Interviewer: The target is ribonuclease VapC from Actinomycetes: MIVWDTGALVAAADADDQDHARCVELMRRTPRPLLVPYPVLTEVCYLLEREHGTRAEAAFLRSISLGQISLIPLAAADIDRMVELVEKYADFPLGAVDASVFAIAERLGADAIATLDRRHFSVVRPRTPHSFALLP

The starting nanobody, numbered sequentially like the target, is: EVQLVESGGGVVQPGRSLRLSCAASGFTFSDHTMSWVRQAPGKGLEWIGDIYSDGSINYNPSLKSLVTISRDDSTNTLYLQMNSLRAEDTAIYYCAKQDPEFAFYYDLWGKGTLVTVSS

This is the structural model for those sequences.
Amino acid sequence: MIVWDTGALVAAADADDQDHARCVELMRRTPRPLLVPYPVLTEVCYLLEREHGTRAEAAFLRSISLGQISLIPLAAADIDRMVELVEKYADFPLGAVDASVFAIAERLGADAIATLDRRHFSVVRPRTPHSFALLP
Amino acid sequence: EVQLVESGGGVVQPGRSLRLSCAASGFTFSDHTMSWVRQAPGKGLEWIGDIYSDGSINYNPSLKSLVTISRDDSTNTLYLQMNSLRAEDTAIYYCAKQDPEFAFYYDLWGKGTLVTVSS
């Protein structure tokens, strides 16, 4: 089970991104639906619209309605966990979107996080006895 | 002219099988990821699966046991085999071409072919 972060999704959508090929290959190998936290949705939409226009944003939203992406809403326990994470890692700082990815990955028992931000995700220690693999 | 044309739809009884075809023209079919999408009456679009240029496939997991996607690059044809059809499989079935530069964007759609599963 893989939980998807913003950077990997945006890179897959941009043929000129240096990480495009790696993120597209990861997507091809990942069973559908792709698991995307709700805060990641809003961040991806913002970046896609800004860099590539409404058409790219709409295509990403369409992938959700088609069932290729499953949005994972925040539970109340996730918010409590995000408070702990942003306070613990205030010196980065760890942003709320990154904290939501960790909280949801922990709650779902994910094996990996799809991200290009190895700096933040390699330092944060999950509650579970197993660390997440960072993909690609 | 660049187009996708689906065929093979019609009325079938529950439990039967049906094979849909999609004829592609006006682009290099073998270089492109192709997809099947369906829309049941009064419902939104539902993705069935993607078949990549190397022949590998991602299926919608809820449909994986019911469908098989294949491609014949020598005839520029995409296929959808559906088995053990049920009334809930009644839909318009579309083939689509993915944009080579943007994952999940479909830049060309066929008109669709209607499949009605009815006793």
């Amino acid at each position: 089970m893989i939980v998807w972060d913003t950077g990997a999704l945006v890179a897959a959508a941009d043929a000129d991104d240096q990480d495009h090929a790696r993120c597209v290959e990861l997507m091809r190998r990942t069973p559908r639906p792709l698991l995307v936290p709700y805060p990641v949705l809003t961040e991806v939409c913002y970046l896609l619209e800004r860099e590539h226009g409404t058409r790219a944003e709409a295509a990403f939203l369409r992938s959700i309605s088609l069932g290729q992406i499953s949005l994972i809403p925040l539970a109340a326990a996730d918010i409590d966990r995000m408070v702990e994470l942003v306070e613990k890692y205030a010196d980065f700082p760890l942003g709320a979107v990154d904290a939501s990815v960790f909280a949801i990955a922990e709650r779902l028992g994910a094996d990996a996080i799809a991200t290009l931000d190895r700096r933040h995700f390699s330092v944060v220690r999950p509650r579970t006895p197993h660390s997440f693999a960072l993909l690609p | 002219e660049v187009q996708l044309v689906e065929s093979g739809g019609g009325v079938v009884q529950p439990g039967r099988s049906l094979r849909l075809s999609c004829a592609a023209s006006g682009f290099t079919f073998s270089d492109h990821t192709m997809s099947w999408v369906r829309q049941a009456p009064g419902k939104g679009l539902e993705w069935i699966g993607d078949i990549y240029s190397d022949g590998s496939i991602n299926y919608n997991p809820s449909l994986k046991s019911l469908v098989t996607i294949s491609r014949d690059d020598s005839t520029n044809t995409l296929y959808l085999q559906m088995n053990s059809l049920r009334a809930e499989d009644t839909a318009i079935y579309y083939c689509a071409k993915q944009d080579p530069e943007f994952a999940f964007y479909y830049d060309l759609w066929g008109k669709g072919t209607l499949v009605t599963v009815s006793s």

Designer: The structures are computed, so every effect on binding is a prediction rather than a measurement.

Interviewer: What does D54I do in the binder's CDR2?

Designer: It is predicted to be tolerated, with no real gain, so the starting design remains the running best. D54 forms a salt bridge with target R28, and isoleucine rests against that arginine instead. Binder Y105 also loses its hydrogen bond to target R55. Neither polar link appears essential.

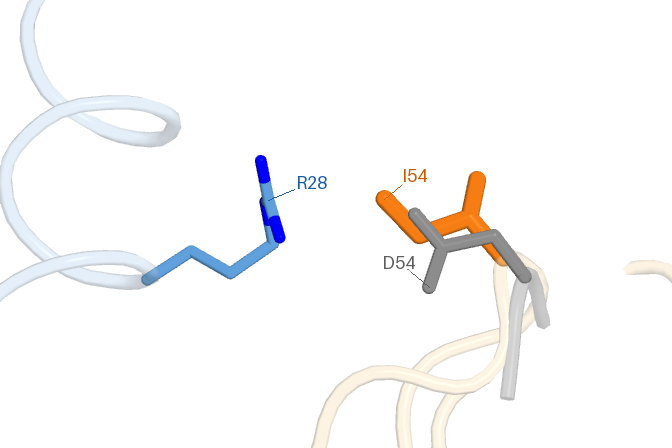
D54I beside target R28, with the old side chain gray, the new one orange and the target blue. Only one of the repeated predictions is pictured each time, with dashes for its possible hydrogen bonds; a bond that most other predictions lack is treated as absent in the text.

Interviewer: And D54M together with N58D, also in CDR2?

Designer: That pair is predicted to be severely damaging. M54 has no stable contact. N58 gives up its hydrogen bond to the backbone of target R28, while binder D58 and D50 form salt bridges with target R32. The new charge pairs may be a poor substitute for that bond, though this candidate cannot separate the two changes.

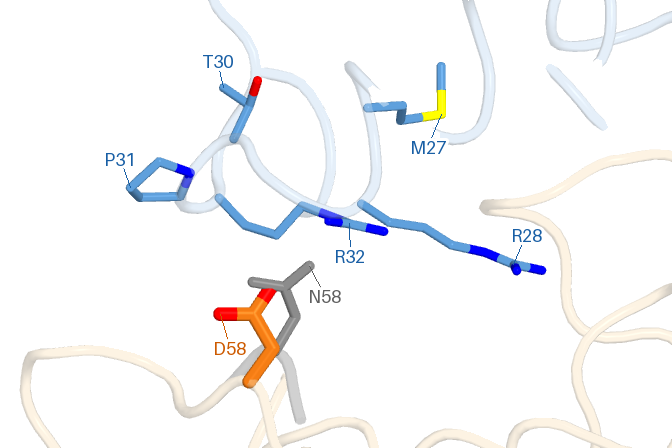
N58D with target M27, R28 and R32.

Interviewer: How does D54T fare?

Designer: Threonine is predicted to be tolerated, leaving the running best as it is. It makes no lasting contact, so the salt bridge to target R28 disappears without replacement. Position 54 seems to contribute little.

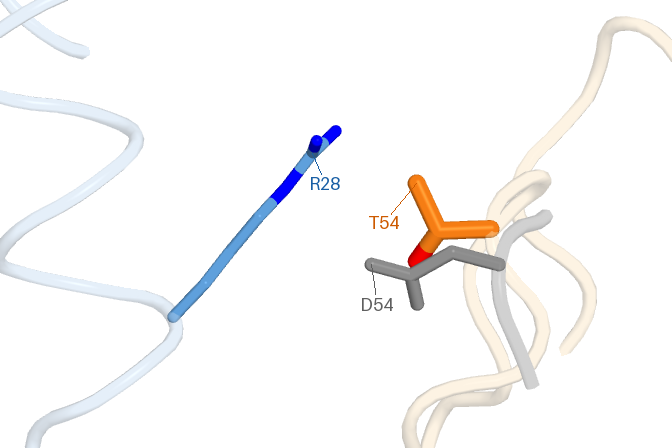
D54T and target R28.

Interviewer: What about Y52W in CDR2 with F102L in CDR3?

Designer: Together they are predicted to be advantageous, and both enter the running best. The larger tryptophan keeps tyrosine's contact with target R28 and also reaches V24. Leucine retains target A56 but gives up phenylalanine's contacts with A13, L48 and A59. Binder N58 gains a hydrogen bond to target R32. Covering the nonpolar V24 may help, but either change could be responsible.

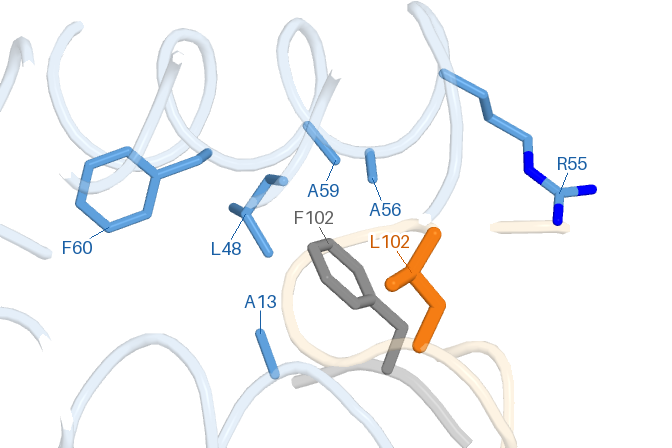
F102L among target A13, L48, A56 and A59.

Interviewer: What happens with S56G in CDR2?

Designer: It is predicted to be damaging. Serine only grazes target R28, and glycine has no steady contact. Elsewhere, W52 loses target V24, and hydrogen bonds from N58 to target R32 and from the E101 backbone to target A15 disappear. Glycine's flexibility may unsettle the loop.

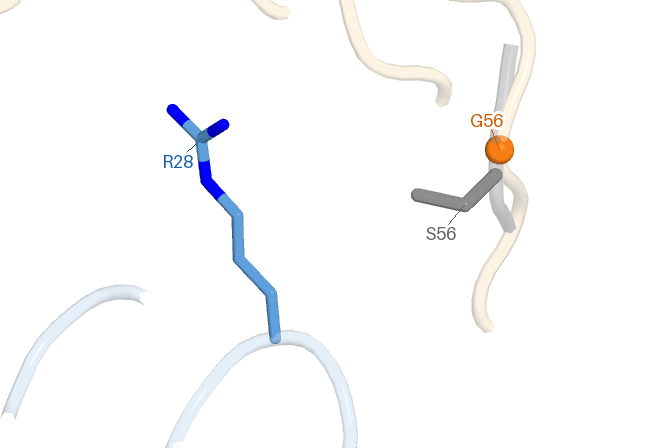
S56G near target R28.

Interviewer: And reversing a CDR3 charge with E101K?

Designer: The reversal is predicted to be advantageous and is carried forward. The backbone hydrogen bond with target A15 stays, and lysine adds a salt bridge to target D16. A positive side chain plausibly suits this acidic loop position better than a negative one. Binder F104 also picks up target A13.

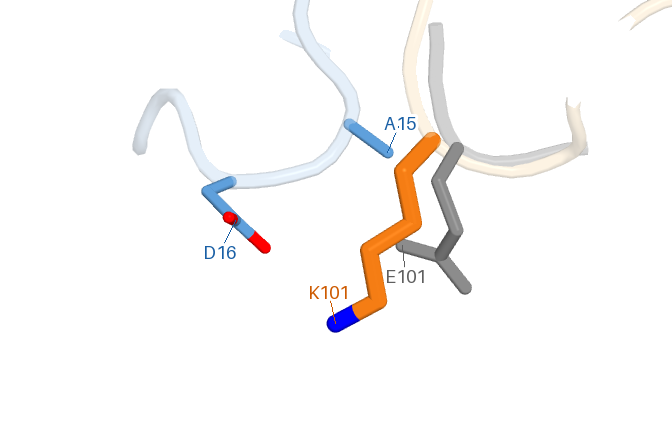
E101K with target A15 and D16.

Interviewer: How does N58Y compare with that running best?

Designer: It is predicted to be strongly damaging. Tyrosine still bonds to the backbone of target R28 and now lies against that residue, but loses asparagine's hydrogen bond and packing with target R32. The bridge from K101 to target D16 goes too. A compact amide seems better suited to engaging both arginines.

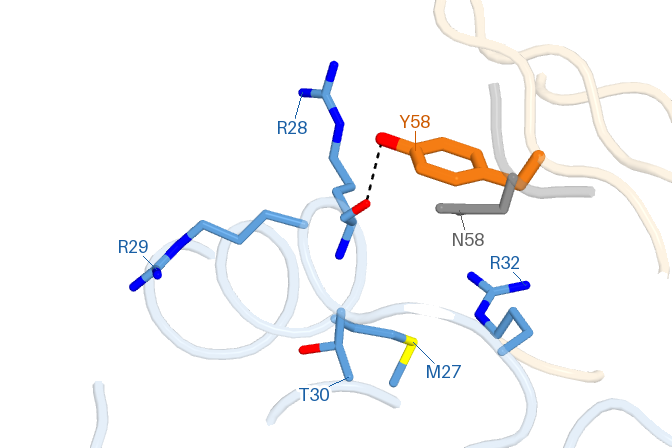
N58Y alongside target R28, T30 and R32.

Interviewer: What does A103Y do in CDR3?

Designer: This change is predicted to be advantageous, and it joins the running best. Tyrosine preserves alanine's backbone hydrogen bond and contact with target A13, extends to M27 and hydrogen-bonds to R32. Binder F104 meanwhile trades target M27 for L9. The larger side chain probably fills space that alanine leaves open.

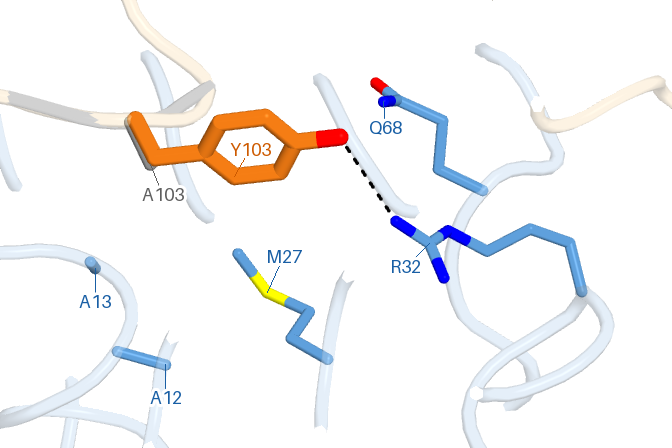
A103Y with target A13, M27 and R32.

Interviewer: And its neighbor, with F104V?

Designer: Valine is predicted to be damaging. Phenylalanine nestles among target L9, A13, A59, F60, S63 and I69, a mostly hydrophobic pocket formed largely by helices. Valine touches only A59, which suggests that being nonpolar is not enough without the reach.

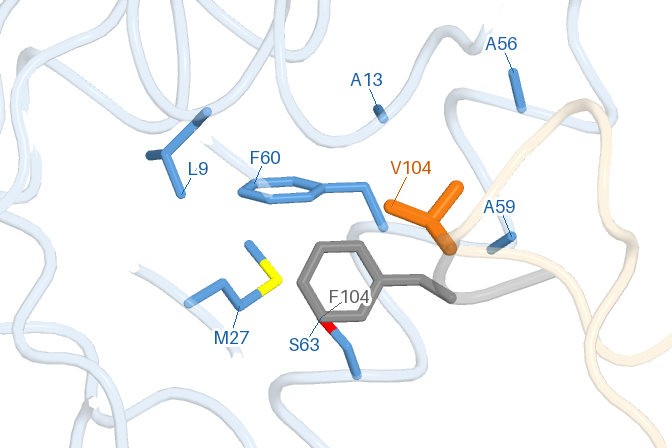
F104V among target L9, A13, A59, F60 and S63.

Interviewer: What comes of Y103R?

Designer: It is predicted to be tolerated, about level with the running best, so tyrosine stays. Arginine keeps the backbone bond to target A13 and contacts A13, V24 and M27, without the hydrogen bond to R32. Its long hydrocarbon stem may stand in for the ring.

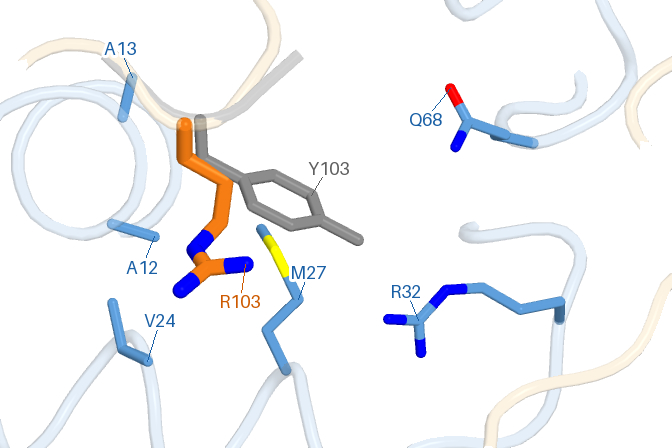
Y103R beside target A13, V24, M27 and R32.

Interviewer: What about F104T?

Designer: This candidate is predicted to be damaging. Threonine holds none of phenylalanine's pocket contacts, and binder P61 loses target P33. A new hydrogen bond from binder D50 to target Q68 apparently cannot make up for putting a small polar residue at a hydrophobic site.

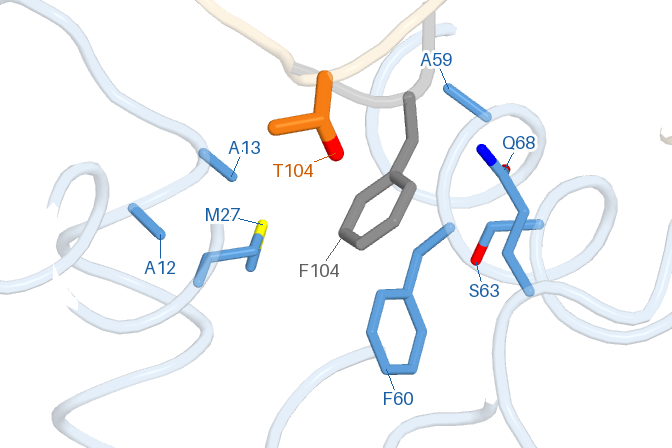
F104T with target A13, A59, F60 and S63.

Interviewer: And W52Y, which restores the starting residue?

Designer: Going back is predicted to be damaging. Tyrosine keeps target R28 and adds a hydrogen bond to R32, but no longer reaches V24, although binder Y103 now does. Because L102 is unchanged, this isolates a benefit of tryptophan in the running best, probably from its broader ring covering the target helix.

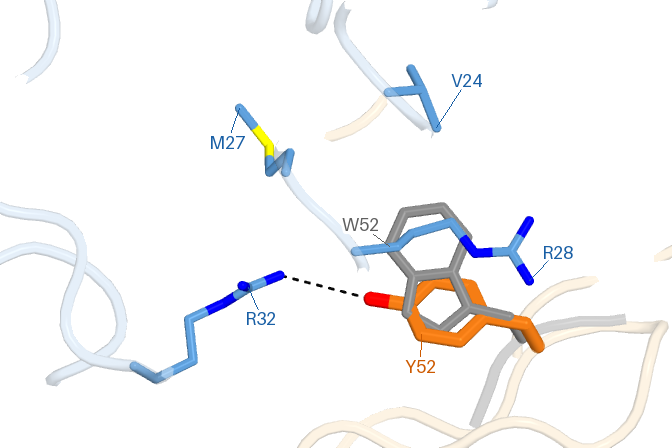
W52Y near target V24, R28 and R32.

Interviewer: Suppose W52Y comes with K101R?

Designer: The combination is predicted to be damaging as well. Arginine reproduces lysine's backbone bond to target A15 and salt bridge to D16, while Y52 again misses target V24. W52Y alone could account for the setback, and arginine does not rescue it.

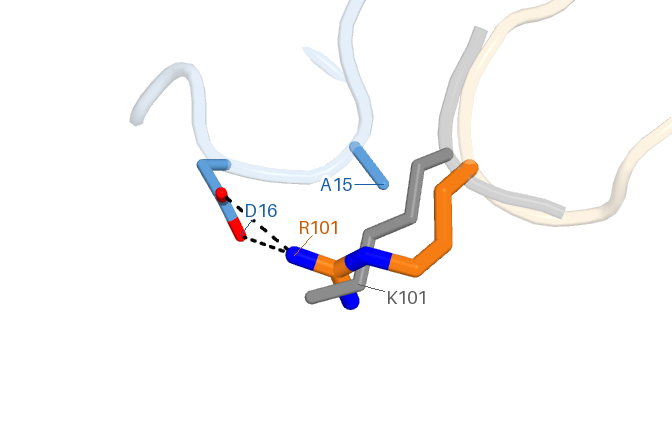
K101R beside target A15 and D16.

Interviewer: How about Y59D in CDR2 with Y103D?

Designer: These are predicted to be very damaging together. Binder position 59 only brushes target R32, before and after. D103 keeps its links to target A13 but loses M27 and the hydrogen bond to R32, and binder N58 loses its own bond to R32. A short, charged side chain near nonpolar surface may be costly, but Y59D could also contribute.

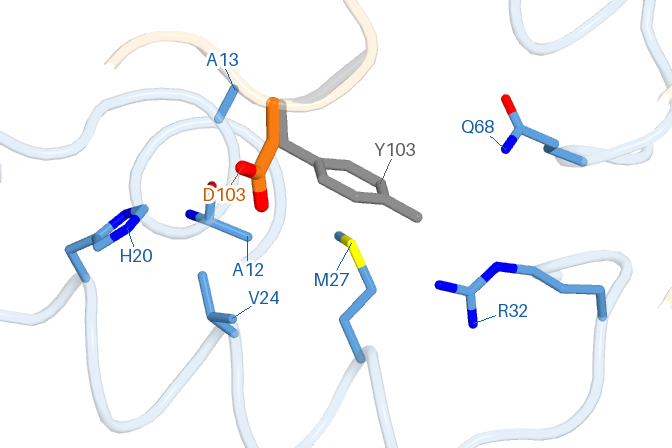
Y103D among target A13, V24, M27 and R32.

Interviewer: What does Y103W do?

Designer: Tryptophan is predicted to be tolerated, without displacing tyrosine. It retains the backbone bond to target A13 and the contacts with A13 and M27, but lacks the hydrogen bond to R32. There appears to be room for a bigger ring, though no reward for it.

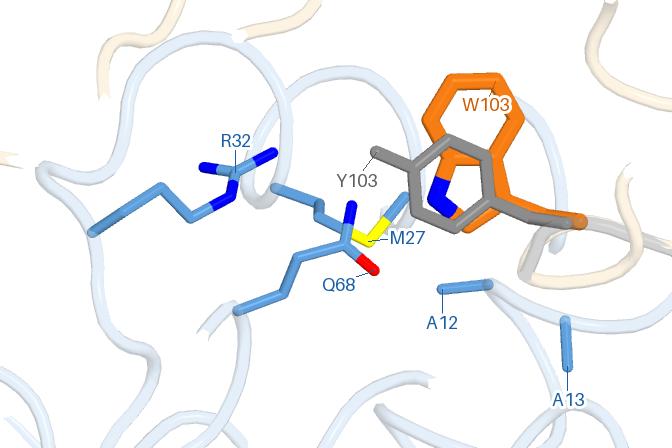
Y103W with target A13, M27, R32 and Q68.

Interviewer: And Y103F?

Designer: It too is predicted to be tolerated, and the running best is unchanged. Removing the hydroxyl removes the hydrogen bond to target R32, while the A13 and M27 interactions persist. This suggests that tyrosine's advantage over alanine comes mainly from packing.

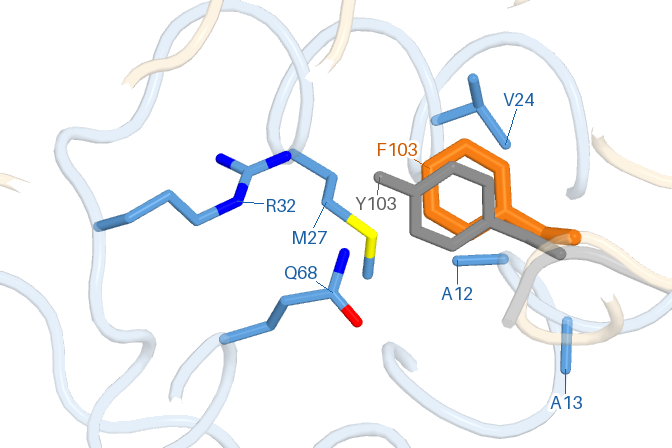
Y103F alongside target A13, M27 and R32.

Interviewer: What about Y59F?

Designer: The change is predicted to be tolerated, essentially neutral, and is not kept. Either ring makes only glancing contact with target R32, so the hydroxyl seems to matter little here.

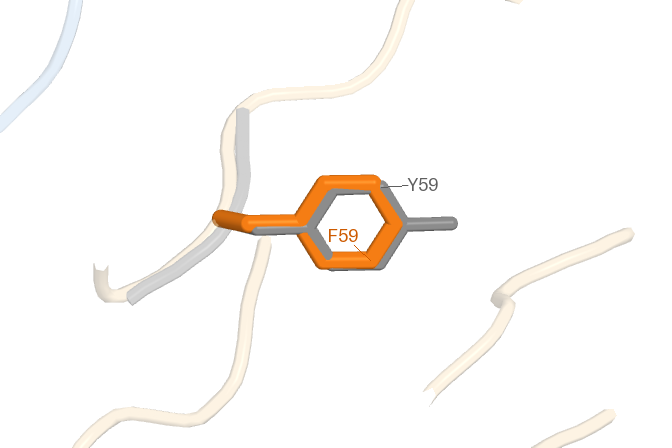
Y59F, with no target residue close enough to be drawn.

Interviewer: Which candidate is best overall?

Designer: The one carrying Y52W, E101K, F102L and A103Y. It is predicted to be highly advantageous relative to the start, and its interface is modeled with confidence.

Its sequence is: EVQLVESGGGVVQPGRSLRLSCAASGFTFSDHTMSWVRQAPGKGLEWIGDIWSDGSINYNPSLKSLVTISRDDSTNTLYLQMNSLRAEDTAIYYCAKQDPKLYFYYDLWGKGTLVTVSS

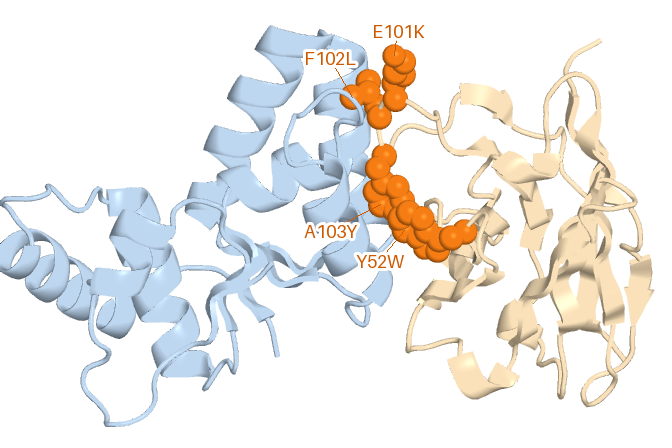
The final complex, with the target pale blue, the binder pale orange and side chains that differ from the start as orange spheres.

Interviewer: What does this target want from a binder?

Designer: In CDR3, the predictions favor a large hydrophobic residue, phenylalanine, at 104 for the pocket around target L9, F60 and I69. At 103 they favor a side chain long enough to reach target M27 while the backbone bonds to A13, and tyrosine, phenylalanine, tryptophan and arginine serve about equally. At 101 they favor a positive charge facing target D16. L102 sits against target H52 and A56, though its own contribution is never isolated.

In CDR2, they favor tryptophan at 52, spanning target V24 and R28, and asparagine at 58, linking the target's R28 backbone and R32. Framework W47 meets target R32, L66 and Q68, framework P61 meets R32 and P33, and CDR3 Y105 meets R55 and A59, but no candidate varies these binder positions.

Position 54 accepts isoleucine or threonine, and 59 accepts phenylalanine. The predictions argue against small residues at 104, glycine at 56 and tyrosine at 58. Aspartate at 58, 59 or 103 also deserves caution, although each appears only alongside another change.